# Shaping a nanobody against a MIP18 family-like protein

A methionine on a helix, flanked by leucines, a proline and a glutamate, marks this site on a MIP18 family-like domain-containing protein from Pseudomonadota. All structures and binding outcomes here are computed, and none is measured.

Target sequence: MDRGLRDRVEQALTSVIDPETGRDLVAMGLIYGIRTEGGLAEVEMTTTTRGCPLSEMLRLGAEAAVAGVPGVARAEVRLTWDPPWTPERMRPL

Starting nanobody (VHH): DVQLVESGGGLVQAGGSLRLSCAASGFTSNPIAMYWGRQAPGKGREWVSFIAWKNGSTAYASSVKGRFTISRDNAKNTLYLQMNNLKPEDTALYYCAKMYLRNGIVYTSWGQGTQVTVSS

A model of the two together, with the target as the first chain:
Amino acid sequence: MDRGLRDRVEQALTSVIDPETGRDLVAMGLIYGIRTEGGLAEVEMTTTTRGCPLSEMLRLGAEAAVAGVPGVARAEVRLTWDPPWTPERMRPL
Amino acid sequence: DVQLVESGGGLVQAGGSLRLSCAASGFTSNPIAMYWGRQAPGKGREWVSFIAWKNGSTAYASSVKGRFTISRDNAKNTLYLQMNNLKPEDTALYYCAKMYLRNGIVYTSWGQGTQVTVSS
Repeated sequence: MDRGLRDRVEQALTSVIDPETGRDLVAMGLIYGIRTEGGLAEVEMTTTTRGCPLSEMLRLGAEAAVAGVPGVARAEVRLTWDPPWTPERMRPL
Repeated sequence: DVQLVESGGGLVQAGGSLRLSCAASGFTSNPIAMYWGRQAPGKGREWVSFIAWKNGSTAYASSVKGRFTISRDNAKNTLYLQMNNLKPEDTALYYCAKMYLRNGIVYTSWGQGTQVTVSS
């Protein structure tokens, strides 16, 4: 795993805003994992409630943000609700 | 920068219809998605509907599904929300938002909104 690339991917995800809270995906604790290898960036993310209709919009935004990072040739962002998100995952203001 | 201007709101009786428009100007390239949200007095913001730009897929909040239709006109850079069978609980400030990619960064821009008031 390229930790420099992984950190740049995480930073890019901060440009995607959850419209329900006004906070970015990373601050909300919605990013469960980031893996980078050979120009592939894989992101696992969630939303605050299972089956939220906004989840596809947020996934598309995350995918676009990750794909724009220099060194990323392919971005794969998938949604999961296992484990369910909880407010304790949010970063302090 | 992107500017978004909503129009088409007003006062309408329950059961009536309105069509909202959202005109986008400024930076118009590389849209990811556009959406409508609303905020009723004394309540938090609620998303209403979105349309993904690349494949045209749409989704709706359960409270409006079957009554509201989102659409867009590429030539005019305009997003629409057709609202049918309006109910008093649809009363809110309706705003549009655009998610777009610029110089490798994802931005979201918001309009100021247009008021919809549904009388019983």

Numbering runs sequentially along each chain, without an antibody scheme. At the start, binder Y35 and F50 meet that methionine, target M57, while binder W47 rests on target P53 and L54. Each round makes two replacements in the baseline, the best binder so far.

## Round 1: A52W and L101A

What comes of enlarging a CDR2 residue and shrinking one in CDR3?

Prediction: The pair is computed to be unfavorable. Binder A52 and L101 only graze target L60 and A64, respectively, yet the variant has no reliable placement. Tryptophan may be too bulky here, or the leucine may be missed.

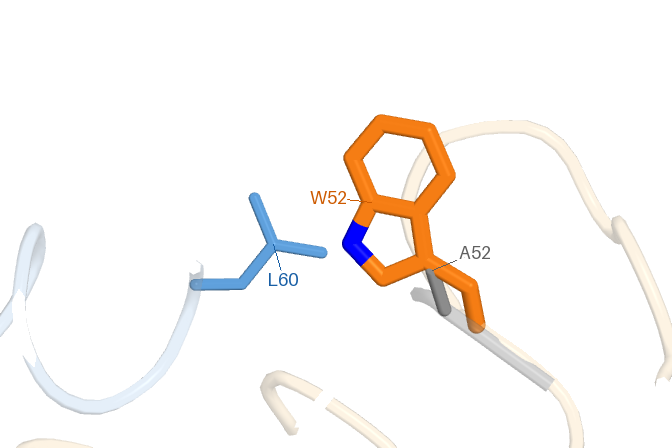
A52W beside target L60, with the old side chain gray, the new one orange and target residues blue. In every panel, a dashed line is a polar contact in that particular model; the text counts only contacts that most of the models share.

## Round 2: Y35R and F50D

How do charges fare in place of CDR1 and CDR2 aromatics?

Prediction: They are predicted to be severely damaging. Both original rings lie against target M57, and binder Y35 also covers target P19. No dependable complex emerges, plausibly because charges suit this nonpolar patch poorly.

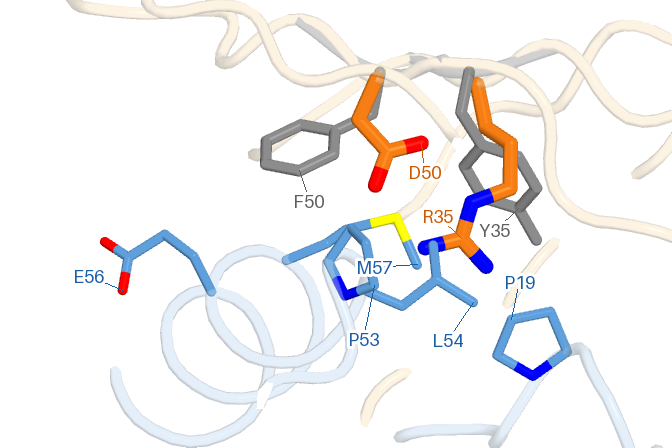
Y35R and F50D, overlaid on the baseline pose near target P19 and M57.

## Round 3: M99R and V106M

What do longer CDR3 side chains do?

Prediction: The variant is predicted to bind far worse. Binder M99 brushes target V16, M57 and G61. Binder V106 nestles against target V16, A64 and A65, its backbone hydrogen-bonded to target S15. The new side chains may not fit, though their contacts are uncertain.

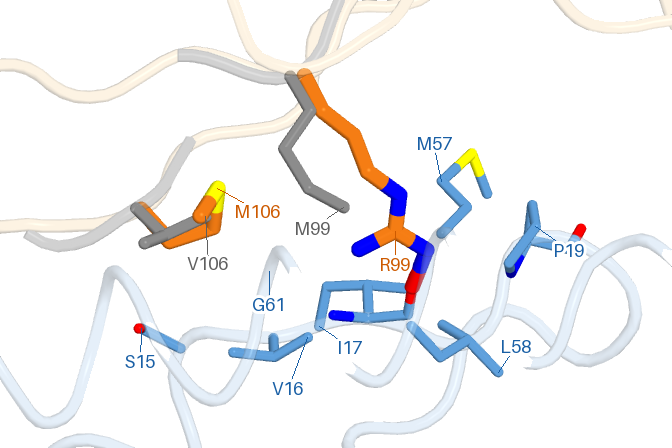
V106M and M99R near target S15, V16 and M57.

## Round 4: Y35K and V106D

What follows from lysine in CDR1 and aspartate in CDR3?

Prediction: This is computed to be strongly unfavorable. Charges replace the ring on target P19 and M57 and the valine on target V16, leaving no convincing arrangement. The cost of stripping water from them is a likely cause.

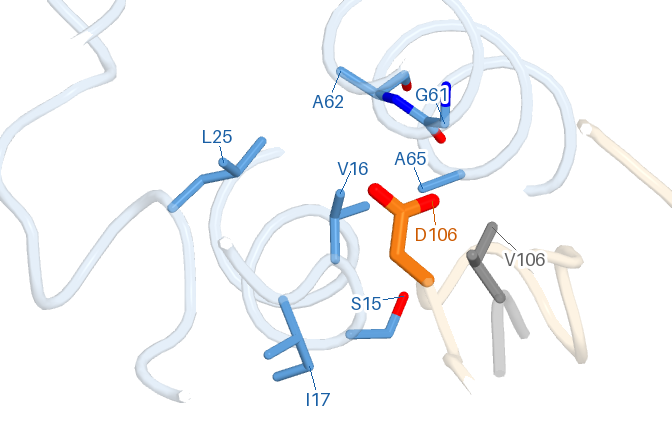
V106D, overlaid on the baseline pose near target S15, V16 and A65.

## Round 5: Y35I and F50Y

How do uncharged replacements at binder positions 35 and 50 compare?

Prediction: They are predicted to be tolerated, with about equal binding, and are not adopted. Binder I35 keeps target M57 but loses P19, while binder Y50 moves from target M57 to P53 and E56. Keeping nonpolar cover may matter more than the exact side chains.

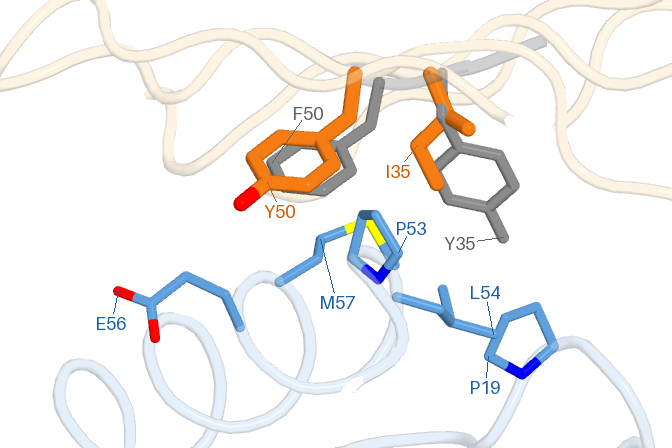
F50Y and Y35I with target P19, P53, E56 and M57.

## Round 6: M99F and V106L

What about bulkier hydrophobic residues in CDR3?

Prediction: The design is predicted to bind worse. Both original residues border target V16, and the variant cannot be placed with confidence. Since the chemistry stays nonpolar, shape is the likelier problem.

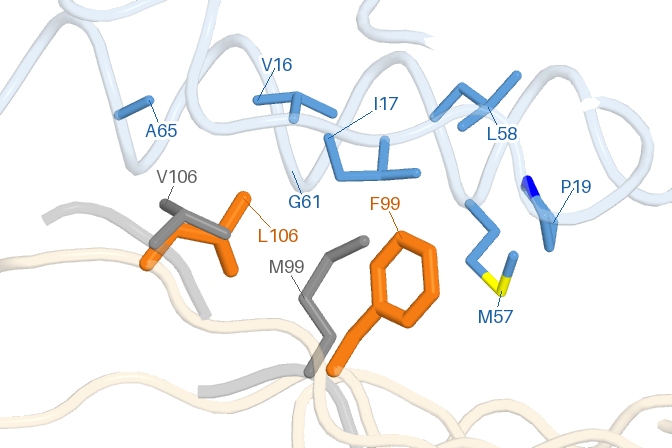
V106L and M99F near target V16, M57 and A65.

## Round 7: S57Y and I105R

What happens with tyrosine in CDR2 and arginine in CDR3?

Prediction: This variant is predicted to bind far better and becomes the baseline. Binder S57 has no lasting contact, whereas Y57 reaches target E56. Binder I105 skims target S15, and R105 holds no steady contact in this model. The ring's added surface may explain the gain, but neither replacement is tested alone.

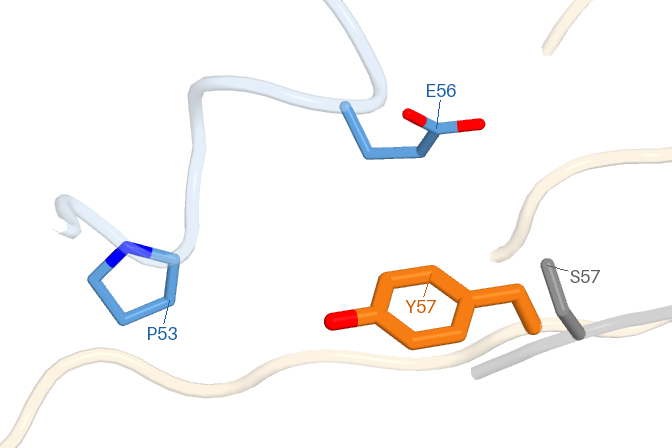
S57Y beside target P53 and E56.

## Round 8: M34T and A52S

Do small hydroxyl side chains in CDR1 and CDR2 change anything?

Prediction: They are computed to be favorable, and both carry forward. Binder residue 34 stays off the target, and residue 52 still grazes target L60, so the effect seems indirect. Binder W47 gains target P19 and M57, and binder F50 trades target L54 for L60. Binder A33 and V106 ease away from target M57 and A64, respectively.

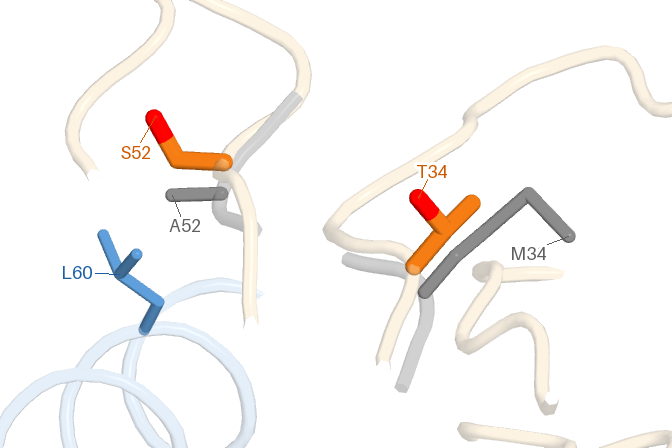
A52S and M34T, shown with target L60.

## Round 9: N30S and T34M

What if CDR1 regains its methionine and takes a serine?

Prediction: The combination is predicted to be damaging. Neither position steadily touches the target before or after. Binder V106 regains target A64, but binder W47 loses target M57 and a backbone hydrogen bond to target E20, and binder F50 loses target E56. Binder T34 may help position these aromatics.

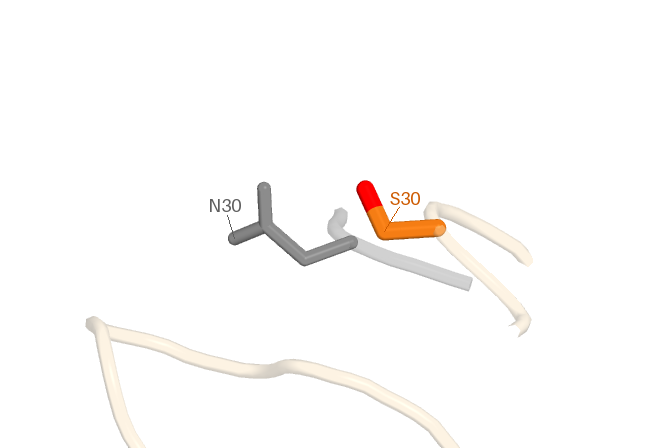
N30S, with no target residue close enough to draw.

## Round 10: I32D and Y57N

How do small polar replacements in CDR1 and CDR2 fare?

Prediction: Binding is computed to be much weaker. Binder I32 lies on target L60 and A64, and binder Y57 on target E56. No trustworthy complex remains, perhaps because aspartate faces nonpolar surface and asparagine lacks the ring's reach.

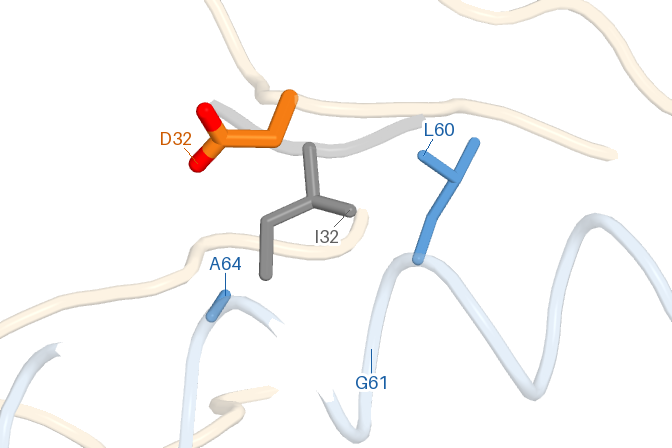
I32D, overlaid on the baseline pose near target L60, G61 and A64.

## Round 11: A33L and V106W

What does added volume in CDR1 and CDR3 bring?

Prediction: It is computed to be highly unfavorable. Binder A33 just reaches target M57, and binder V106 fits against target S15, V16 and A65. The variant's placement is unresolved, possibly through crowding.

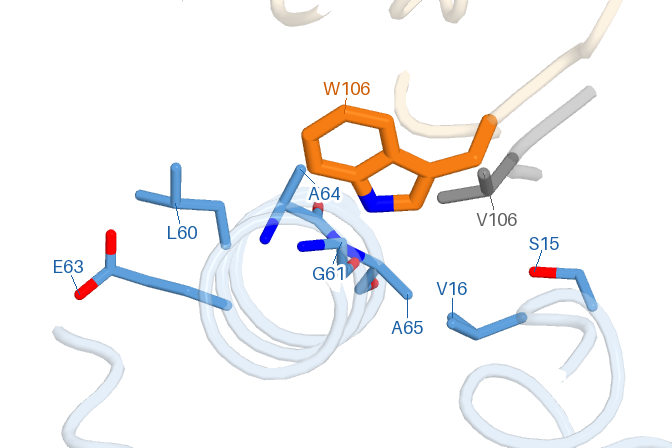
V106W, overlaid on the baseline pose near target S15, V16 and A65.

## Round 12: A59M and R105T

What about methionine in CDR2 with threonine in CDR3?

Prediction: The variant is predicted to bind far worse. Binder M59 meets target P53 as alanine does, but T105 only skims target S15, where R105 now rests. Binder W47 and F50 both lose target M57, and W47 loses its bond to target E20. New contacts with target P19, P53 and G61 apparently cannot compensate.

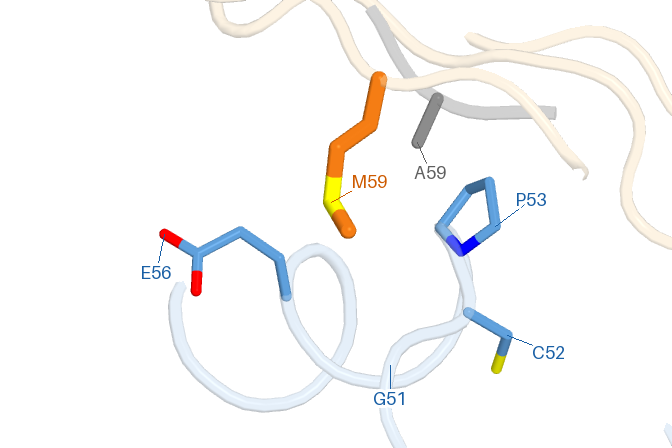
A59M near target P53 and E56.

## Round 13: L101R and R105K

How does a more positive CDR3 perform?

Prediction: The change is predicted to be very damaging. In the baseline, binder L101 leans on target A64 and binder R105 on target S15, while the variant's contacts are uncertain. Charge may suit the alanine poorly, or lysine may not mimic arginine's flat tip.

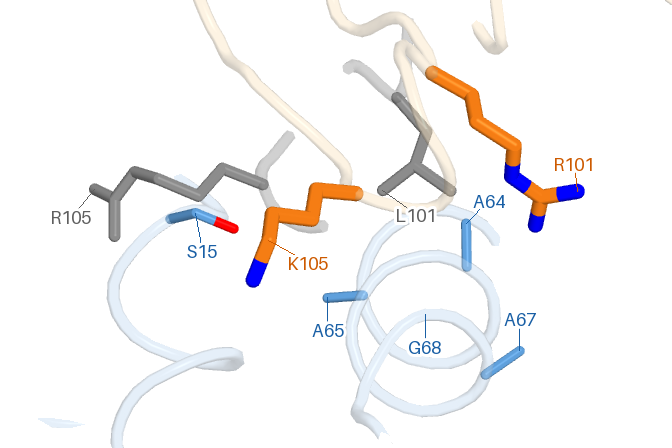
L101R and R105K near target S15 and A64.

## Round 14: F50I and V106L

What results from hydrophobic swaps in CDR2 and CDR3?

Prediction: These are computed to be strongly unfavorable. Binder F50 spans target E56, M57 and L60, and binder V106 sits against target V16 and A65. No reliable fit is found. Isoleucine may cover too little, and leucine may protrude too far.

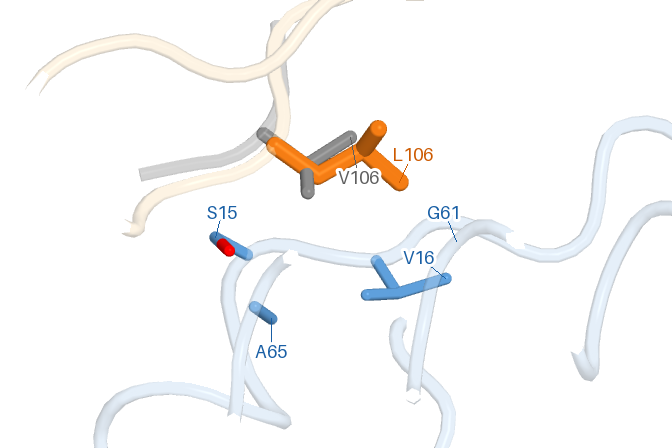
V106L, overlaid on the baseline pose near target V16 and A65.

## Round 15: F50W and V106N

And with tryptophan and asparagine at those positions?

Prediction: This design is predicted to bind much worse, with no clear docking arrangement. The larger ring could crowd target M57, and the amide could be poorly satisfied beside target V16 and A65.

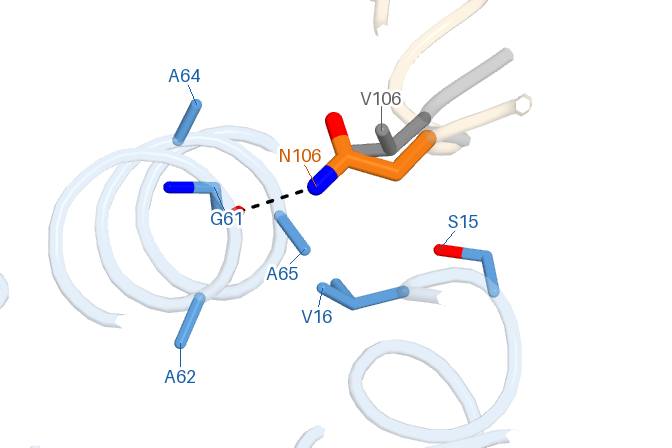
V106N near target S15, V16 and A65.

## Round 16: A33W and R105T

What does tryptophan in CDR1 do alongside threonine in CDR3?

Prediction: The pair is predicted to be severely damaging. Binder W33 turns a glancing contact with target M57 into close packing and a hydrogen bond to its backbone, and binder M99 gains target G61. However, binder T105 leaves target S15, binder W47 loses target P19 and M57, and binder F50 loses target E56. The losses seem to outweigh the gains.

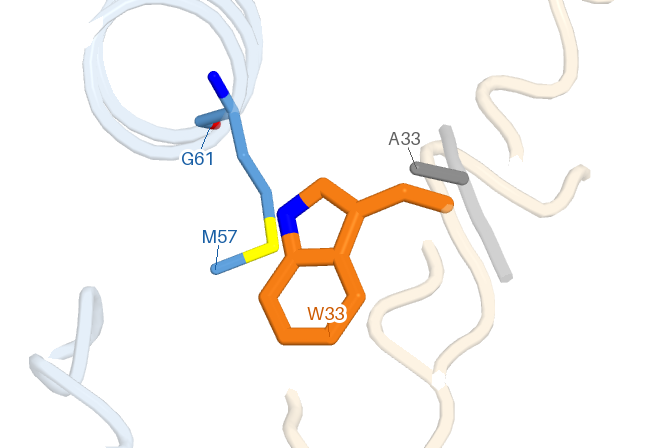
A33W beside target M57 and G61.

## Round 17: W53D and Y107E

How do acids fare in place of CDR2 and CDR3 aromatics?

Prediction: They are predicted to be advantageous and are kept. Neither position has a steady target contact before or after, so the contacts do not explain the gain.

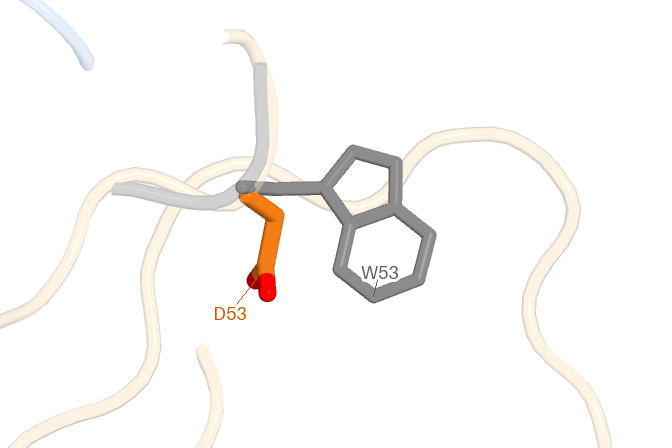
W53D, with no target residue close enough to draw.

## What does this target want from a binder?

The best design comes from round 17. It carries M34T, A52S, W53D, S57Y, I105R and Y107E, and is predicted to bind far better than the start.

Final sequence: DVQLVESGGGLVQAGGSLRLSCAASGFTSNPIATYWGRQAPGKGREWVSFISDKNGYTAYASSVKGRFTISRDNAKNTLYLQMNNLKPEDTALYYCAKMYLRNGRVETSWGQGTQVTVSS

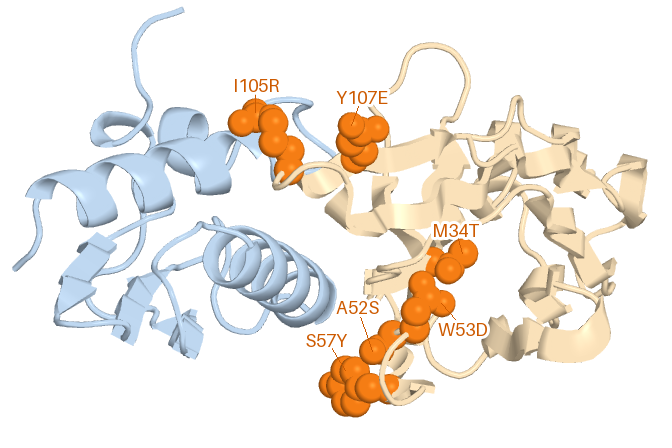
The final complex, with the target pale blue, the binder pale orange and side chains changed from the start as orange spheres.

The predictions favor aromatic or hydrophobic cover over target M57, supplied by binder Y35, W47, F50 and M99, with nonpolar I32 on target L60 and A64. Binder W47 and V106 add backbone hydrogen bonds to target E20 and S15, respectively. At the edges, the favored designs place binder Y57 on target E56, A59 on target P53 and R105 on target S15.

The predictions also favor keeping binder A33 small and V106 compact. They disfavor charges on the nonpolar patch and the loss of R105, while accepting acids at binder positions 53 and 107, outside the interface. Because all replacements come in pairs, each single-position preference remains an inference.